The target is a DUF4777 domain-containing protein from Enterobacteriaceae.

Target sequence: MYAFNTTAYGTTFTVTVGQNGIVISQGLDAVFGRTIDEFVSHFAKNFDRPIDEVRKELSQLIAELRKVTN

Starting nanobody, numbered sequentially along the chain: EVQLVESGGGLVQPGGSLRLSCAASGFTFSDPDSGWFRQAPGQEREFVAAIWGDDGSTDYSDSAEGRFTISRDNAKNTVYLQMNSLKPEDTGVYFCARGYDSSSGTFSNVWGQGTQVTVSS

The predicted pose of the binder on its target:
């Protein structure tokens, strides 16, 4: 189990990476997923924004997840 | 429309066991991803365990591994957390979270009100 903090949209999230999946949480919110793209899609929907813009804004999260998943 | 109710908390001595339940209603898909989180006084809510809806695989925090077991009963639409070998450090409010997938494949989560677990000698 590996956990780290990252920042997006001016808010700090906790990312927990397990053997089988990933949980991203902040306060009372949690998002369950298996892939990085699921989180980009979730954040795009949650913030009502285009997927391309969300991917750019989550670039730090994507980079950190790639370090852990590789 | 979607509701979660946690139960099963209580006061227990160190080394004791409790089984928490999270009953859900109003879900449009079977087997959503589910998890348990806890919050001790003065601390942020922390991940405890997850069970993944598509294959039933599980993940645990380091503090839970080997002591806690997450499971589900699809017929009752209920997720459980069996807690064994409880320690005072496990004291806190335990929250269940379950994913809620819209028809577009996007996830949301639903939380219950929490159930208090107190481990004290």
């Amino acid at each position: 189990m590996y956990a780290f903090n990252t920042t997006a949209y001016g808010t700090t999230f906790t990312v927990t990476v397990g053997q089988n999946g990933i949980v991203i949480s902040q306060g009372l919110d949690a998002v369950f997923g298996r892939t990085i793209d699921e989180f980009v899609s979730h954040f795009a929907k949650n913030f009502d924004r285009p997927i391309d813009e969300v991917r750019k804004e989550l670039s730090q999260l994507i980079a950190e997840l790639r370090k852990v998943t590789n | 429309e979607v509701q979660l109710v946690e139960s099963g908390g209580g006061l227990v001595q160190p080394g004791g066991s409790l089984r928490l339940s999270c009953a859900a209603s109003g879900f449009t898909f079977s087997d959503p991803d589910s998890g348990w989180f806890r919050q001790a006084p003065g601390q942020e809510r922390e991940f405890v365990a997850a069970i993944w809806g598509d294959d039933g695989s599980t993940d645990y925090s380091d503090s839970a591994e080997g002591r806690f077991t997450i499971s589900r009963d699809n017929a009752k639409n209920t997720v459980y957390l069996q807690m064994n070998s409880l320690k005072p450090e496990d004291t806190g409010v335990y929250f269940c979270a379950r994913g809620y997938d819209s028809s577009s494949g996007t996830f949301s989560n639903v939380w219950g009100q929490g159930t208090q677990v107190t481990v004290s000698s």

All structures and changes in binding reported here are computed from modelled interfaces, not measured.

## Round 1

With S34T and F107Y in the binder, predicted affinity rises. F107, in CDR3, only grazes target F32 and H42, whereas Y107 packs against target V31, H42, K45 and N46 and hydrogen-bonds to the backbone of F32. Binder D101 also gains a hydrogen bond to target H42 and a salt bridge to K45. Position 34 in CDR1 stays marginal, so anchoring by the tyrosine hydroxyl is the likelier cause. Both replacements enter the baseline, the design on which further edits are made.

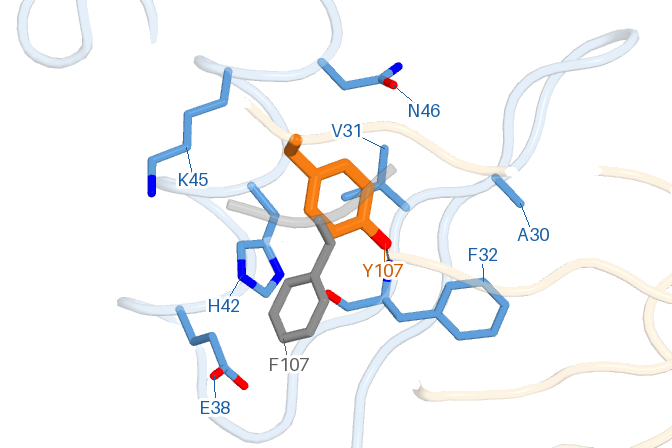
F107Y beside target V31, F32, H42, K45 and N46, with the old side chain gray, the new one orange and target residues blue. Each close-up shows one of several predicted models, with close polar atoms joined by dashes; the description keeps to bonds found in a majority of the models.

## Round 2

Together, D54E, S57A, D59L and S102I are predicted to strengthen binding. In CDR2, L59 trades hydrogen bonds to the target's Q19–G21 backbone for packing on T16, and A57 rests against target R34 where serine made a hydrogen bond. E54 loses the salt bridge to R34 and sits near the like-charged target E38, while position 102 makes no lasting contact. Burying fewer polar groups may outweigh these losses. All four replacements carry forward.

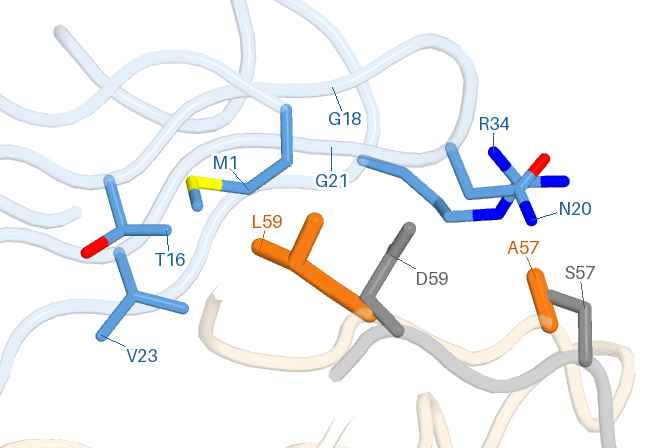
D59L and S57A with target T16, G18, N20, G21 and R34.

## Round 3

Predicted affinity falls sharply with W52V, E54L, A57W and Y107N. The variant cannot be placed reliably on the target, so its contacts are unknown. In the baseline, W52 of CDR2 covers target N20, G21, V23, G33 and R34, and Y107 reaches the target helix. Shrinking both aromatic residues probably removes too much packing. The baseline is kept.

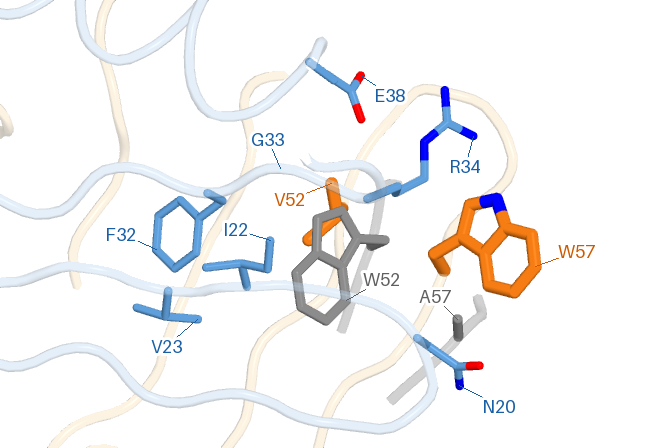
W52V and A57W with target N20, V23, F32, G33 and R34.

## Round 4

The CDR3 pair D101S and N109S comes out far behind in the prediction. S101 loses the aspartate's hydrogen bond to target H42 and its salt bridge to K45. S109 still bonds to the backbone of target A30 but no longer packs against that residue. Serine seems too short to reproduce these contacts, and it offers the lysine no opposite charge. Neither replacement is retained.

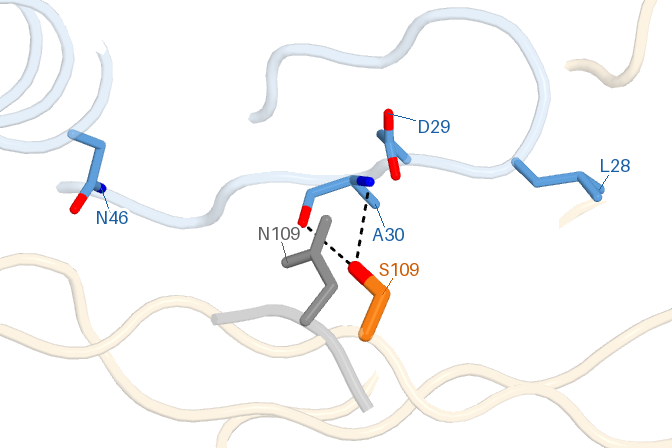
N109S near target L28, D29, A30 and N46.

## Round 5

Combining T34I, W52S, G99I and Y107W is predicted to weaken binding greatly, and no dependable binding geometry emerges. Serine cannot cover the surface that binder W52 does, and tryptophan at 107 is bulkier than tyrosine and lacks its hydroxyl. The isoleucines might also crowd target F32. These possibilities cannot be separated, and the baseline stands.

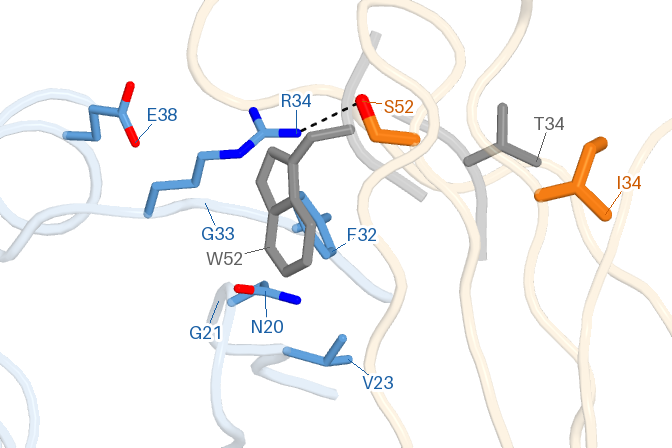
W52S and T34I with target N20, V23, F32 and R34.

## Round 6

With L59D, G99Q, G105P and N109T, predicted affinity falls. D59 leaves target T16 and regains hydrogen bonds to the Q19 and N20 backbone, while Q99 bonds to the backbone of target F32. T109 keeps its bond to target A30 but loses the packing, and P105 loses a faint contact with target K45. The added hydrogen bonds may not repay the cost of taking polar groups out of water. The set is dropped.

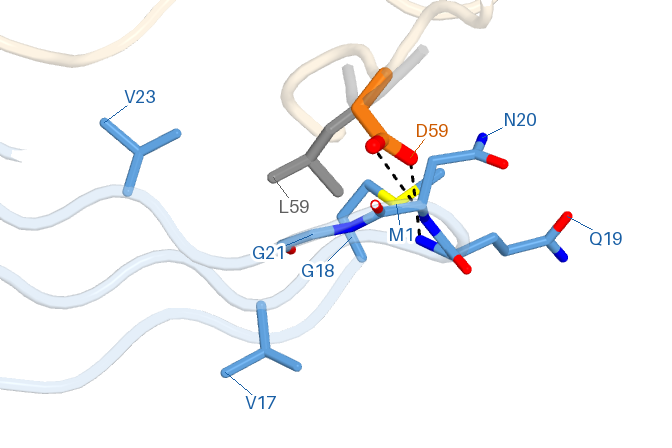
L59D beside target G18, Q19, N20 and G21.

## Round 7

The CDR3 replacements A97L, G99P, G105P and Y107R leave the design far behind in the prediction. R107 holds none of the tyrosine's contacts, and binder W52 slips off target N20 and V23. New packing of P99 against target F32 apparently does not compensate, and the prolines may also distort the loop. The baseline is unchanged.

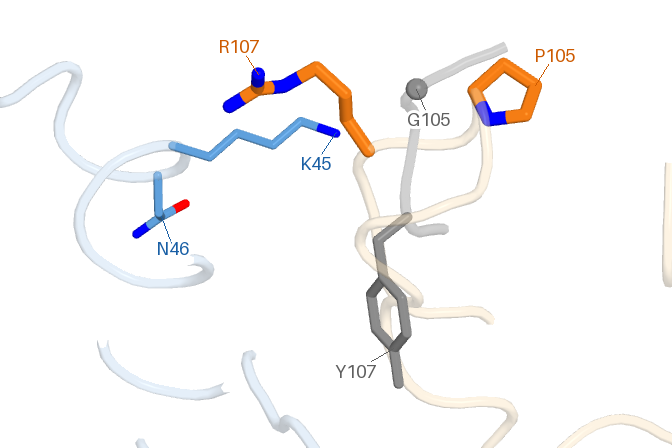
Y107R and G105P with target K45 and N46, the old binder overlaid on the new pose.

## Round 8

W52D alone makes predicted affinity fall steeply, leaving no trustworthy model of the complex. A broad ring spanning target N20, G21, V23, G33 and R34 gives way to a small carboxylate. Although the positive R34 is close by, this site appears to need packing surface more than a complementary charge. The baseline keeps W52.

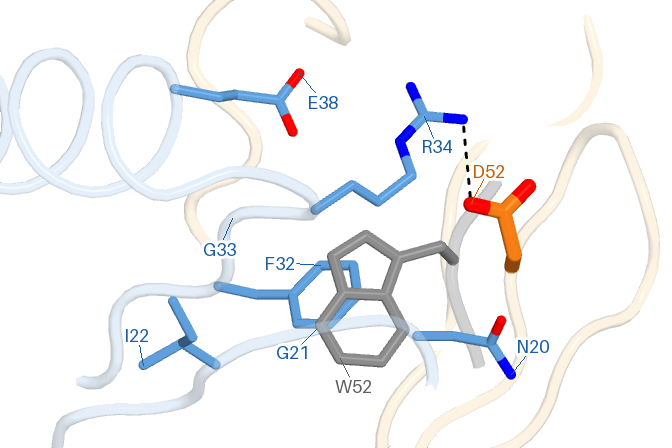
W52D among target N20, G21, F32, G33 and R34.

## Round 9

D33I, L59S, Y107P and N109D are predicted to weaken binding severely. The complex is too uncertain to assign new contacts. Each replaced residue touches the target in the baseline: D33 at F32, L59 at T16, Y107 around F32 and the helix, and N109 at A30. Disturbing them together plausibly undermines much of the interface, and none of the replacements is kept.

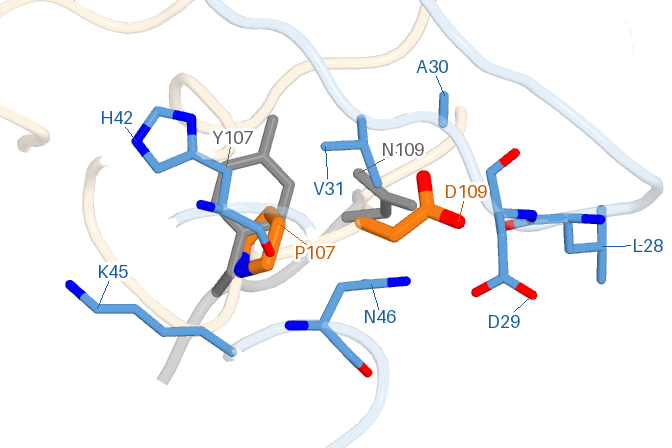
Y107P and N109D with target A30, V31, H42, K45 and N46, the variant overlaid on the earlier pose.

## Round 10

The reversions L59D and Y107F come out far behind in the prediction. D59 recovers its hydrogen bonds to the target's Q19–G21 stretch, but F107 loses the bond to the target F32 backbone and only skims A30 and N46. As in round 1, the hydroxyl appears to seat the ring, although D59 may share responsibility for the decline. L59 and Y107 remain.

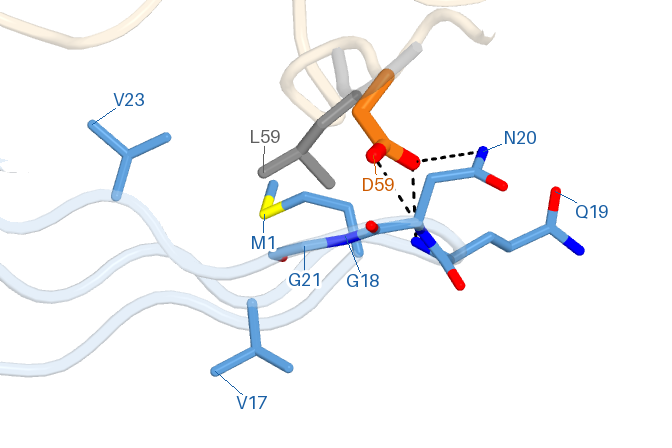
L59D with target G18, Q19, N20, G21 and V23.

## Round 11

Predicted affinity falls markedly with the single CDR3 replacement T106E. Threonine and glutamate both lie at the edge of contact with target K45, and no salt bridge forms. Binder W52 shifts from target N20 toward I22 and F32, but the contacts do not explain so large a loss. The baseline retains T106.

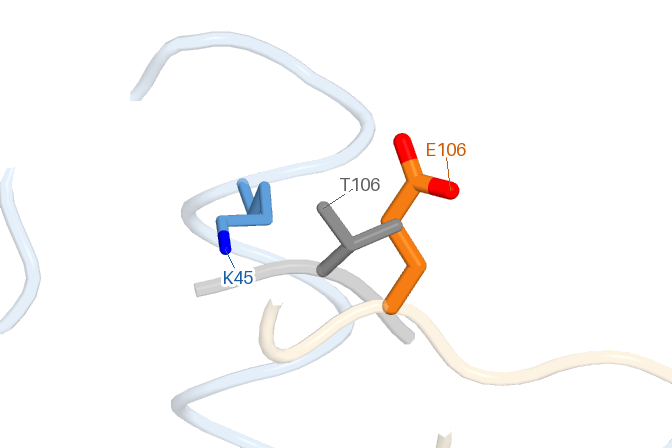
T106E next to target K45.

## Round 12

D33T, T34I, G105S and Y107F together are predicted to weaken binding substantially. T33 still lies against target F32, but I34, S105 and F107 make no persistent contact, and binder W52 loses target N20 and V23. Phenylalanine again does not hold the tyrosine's site, which probably contributes. The variant is set aside.

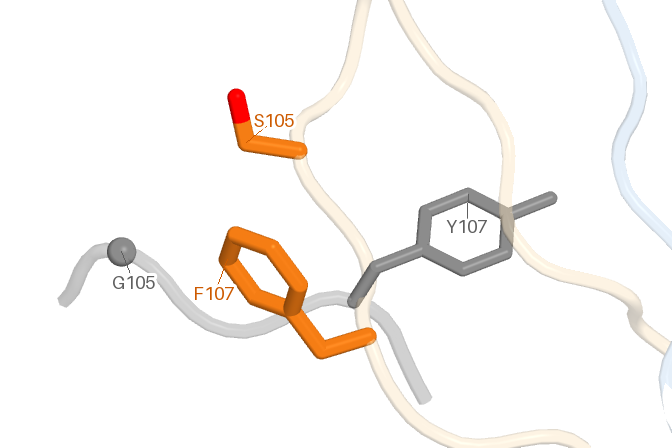
Y107F and G105S, with the old binder overlaid on the new pose and no target residue close enough to draw.

## Round 13

With G35I and E54Q, the design falls far behind in the prediction. I35 in CDR1 packs against target A30 and F32, where glycine hardly reaches, and Q54 removes the like-charge pairing with target E38. However, binder W52 loses target G33 and binder A57 loses target R34. The added bulk at 35 may displace CDR2. Neither replacement carries forward.

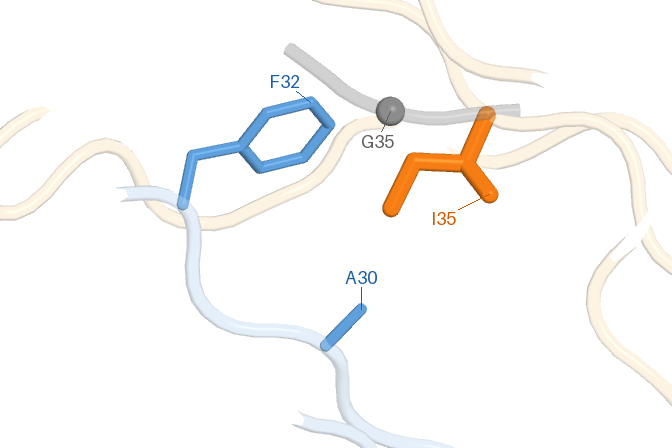
G35I beside target A30 and F32.

## Round 14

W52Y, D55Y, G99A and Y107G make predicted affinity fall heavily, and the binder's placement is unresolved. Y55 cannot form the aspartate's salt bridge to target R34, and G107 has no side chain to lay against the target helix. With these changes present, the round cannot show whether tyrosine would serve at 52. The baseline holds.

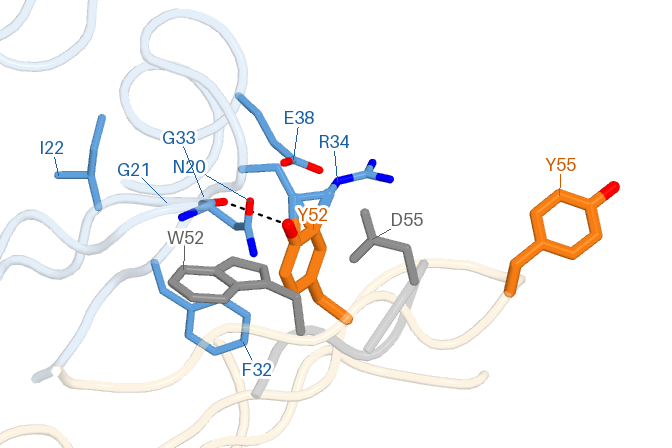
W52Y and D55Y with target N20, F32, G33, R34 and E38.

## Round 15

L59D, G99Q, T106S and N109T come out behind in the prediction. Much as in round 6, D59 bonds to the backbone of target Q19 and N20, and Q99 to that of F32, while position 59 loses its packing on target T16 and position 109 on A30. Binder E54 also gains a salt bridge to target R34. Extra polar contacts again seem a poor exchange for packing, and the set is discarded.

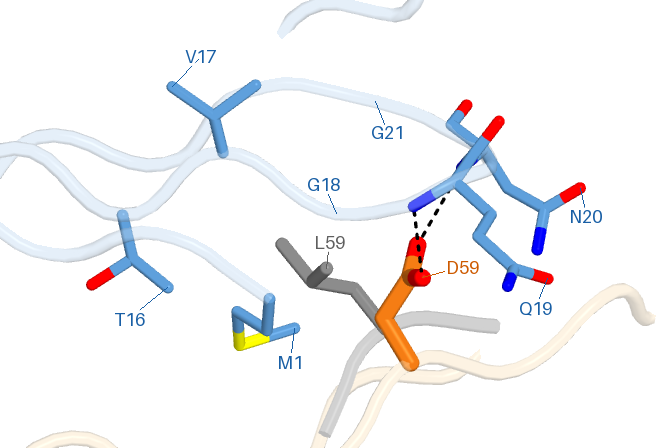
L59D near target T16, G18, Q19 and N20.

## Round 16

P32Y in CDR1 is predicted to strengthen binding. Neither proline nor tyrosine contacts the target steadily, so the effect is probably indirect, perhaps through freeing the loop from proline's constraint. Binder W52 gains packing on target F32, Y100 meets target H42, and Y107 adds a hydrogen bond to the target A30 backbone. Binder D33 and E54 no longer sit close to the acidic target E38, though A57 loses target R34. Y32 joins the baseline.

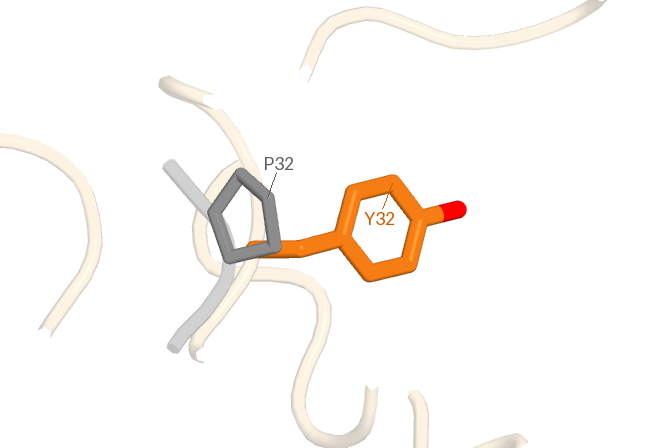
P32Y, with no target residue near enough to draw.

## Round 17

Predicted affinity falls with L59D and Y100G. D59 exchanges packing on target T16 and I22 for contacts around G18–N20, including backbone hydrogen bonds. G100 gives up the ring that rests on target H42 and may loosen CDR3. Either replacement could account for the decline, and neither is adopted.

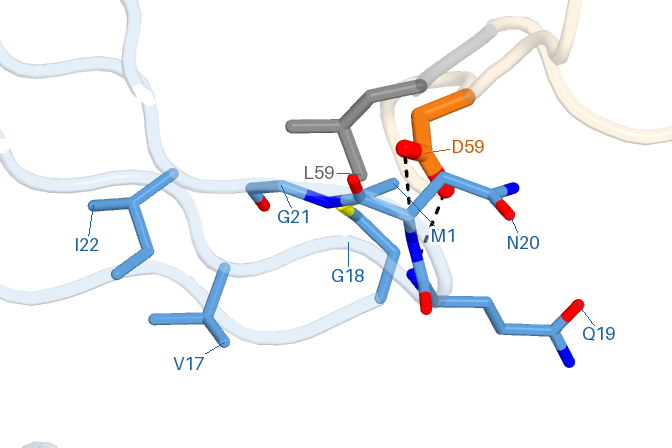
L59D with target M1, G18, Q19, N20 and I22.

## Round 18

The pair G105Y and Y107R is predicted to weaken binding. R107 lies against target D48, losing the tyrosine's packing and its bonds to the target A30 and F32 backbone. Y105 finds no stable partner. A flexible, positive side chain seems ill suited to a site that takes a flat ring beside target K45. The baseline stays as it is.

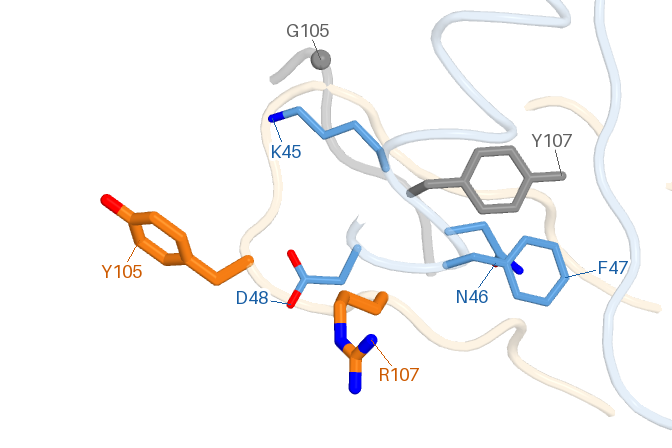
Y107R and G105Y with target K45, N46, F47 and D48, the old binder overlaid on the new pose.

## Round 19

On its own, D33S in CDR1 comes out far behind in the prediction. Serine packs against target F32 as aspartate does, and the only contact lost is between binder W111 and target A30. This does not explain the size of the fall, though aspartate may help shape the loop. D33 is kept.

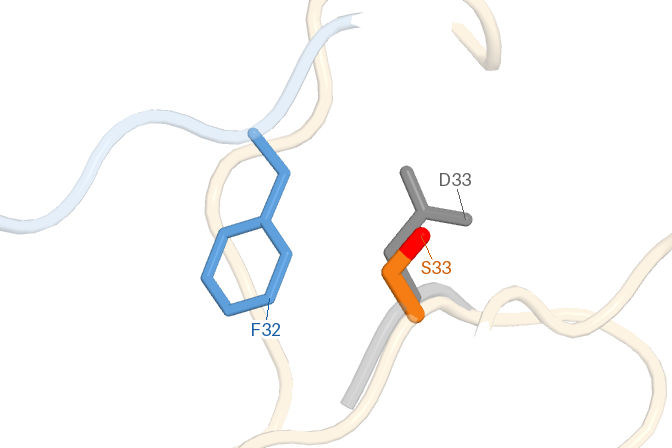
D33S beside target F32, the old binder overlaid on the new pose.

## The resulting design

The best design overall is that of round 16, which carries P32Y, S34T, D54E, S57A, D59L, S102I and F107Y. It comes out far ahead of the starting nanobody in the prediction, and its interface is modelled with confidence.

Final sequence: EVQLVESGGGLVQPGGSLRLSCAASGFTFSDYDTGWFRQAPGQEREFVAAIWGEDGATLYSDSAEGRFTISRDNAKNTVYLQMNSLKPEDTGVYFCARGYDISSGTYSNVWGQGTQVTVSS

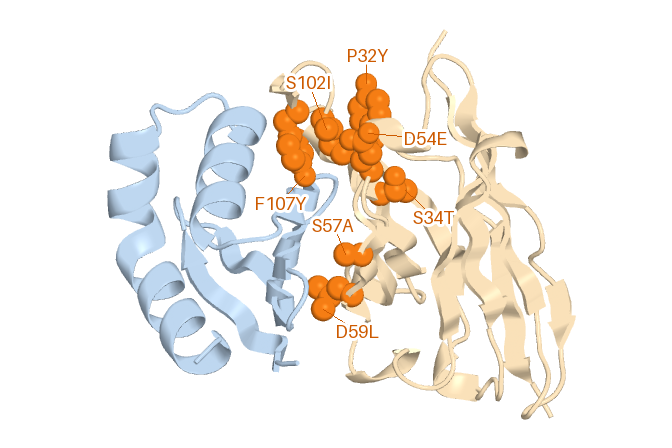
The whole final complex, with the target pale blue, the binder pale orange and side chains that differ from the start as orange spheres.

## What this target wants from a binder

The predictions favor two aromatic anchors on the binder. Tryptophan at 52 covers target N20, G21, V23 and F32–R34. Tyrosine at 107 packs against the target helix at H42, K45 and N46 and hydrogen-bonds to the A30 and F32 backbone. Position 107 is never changed alone, but every variant that gives up this tyrosine falls behind.

Around these anchors, the favored binder has acidic D55 facing target R34, a leucine at 59 against target T16 and I22, Y100 on target H42 and N109 on target A30. It also keeps D101, which pairs with target K45 in earlier baselines. Its framework residues F37, F47 and W111 add aromatic packing on the target's strands and L28. In CDR1, single replacements favor tyrosine over proline at 32 and aspartate over serine at 33, probably for indirect reasons.

The predictions disfavor a small or charged residue at binder position 52 and glutamate at 106. Combined replacements also argue, less directly, against aspartate at 59, serine at 101 and 109, and added bulk at G35 or G99. Overall, they favor keeping both anchors seated over adding polar contacts at the expense of packing.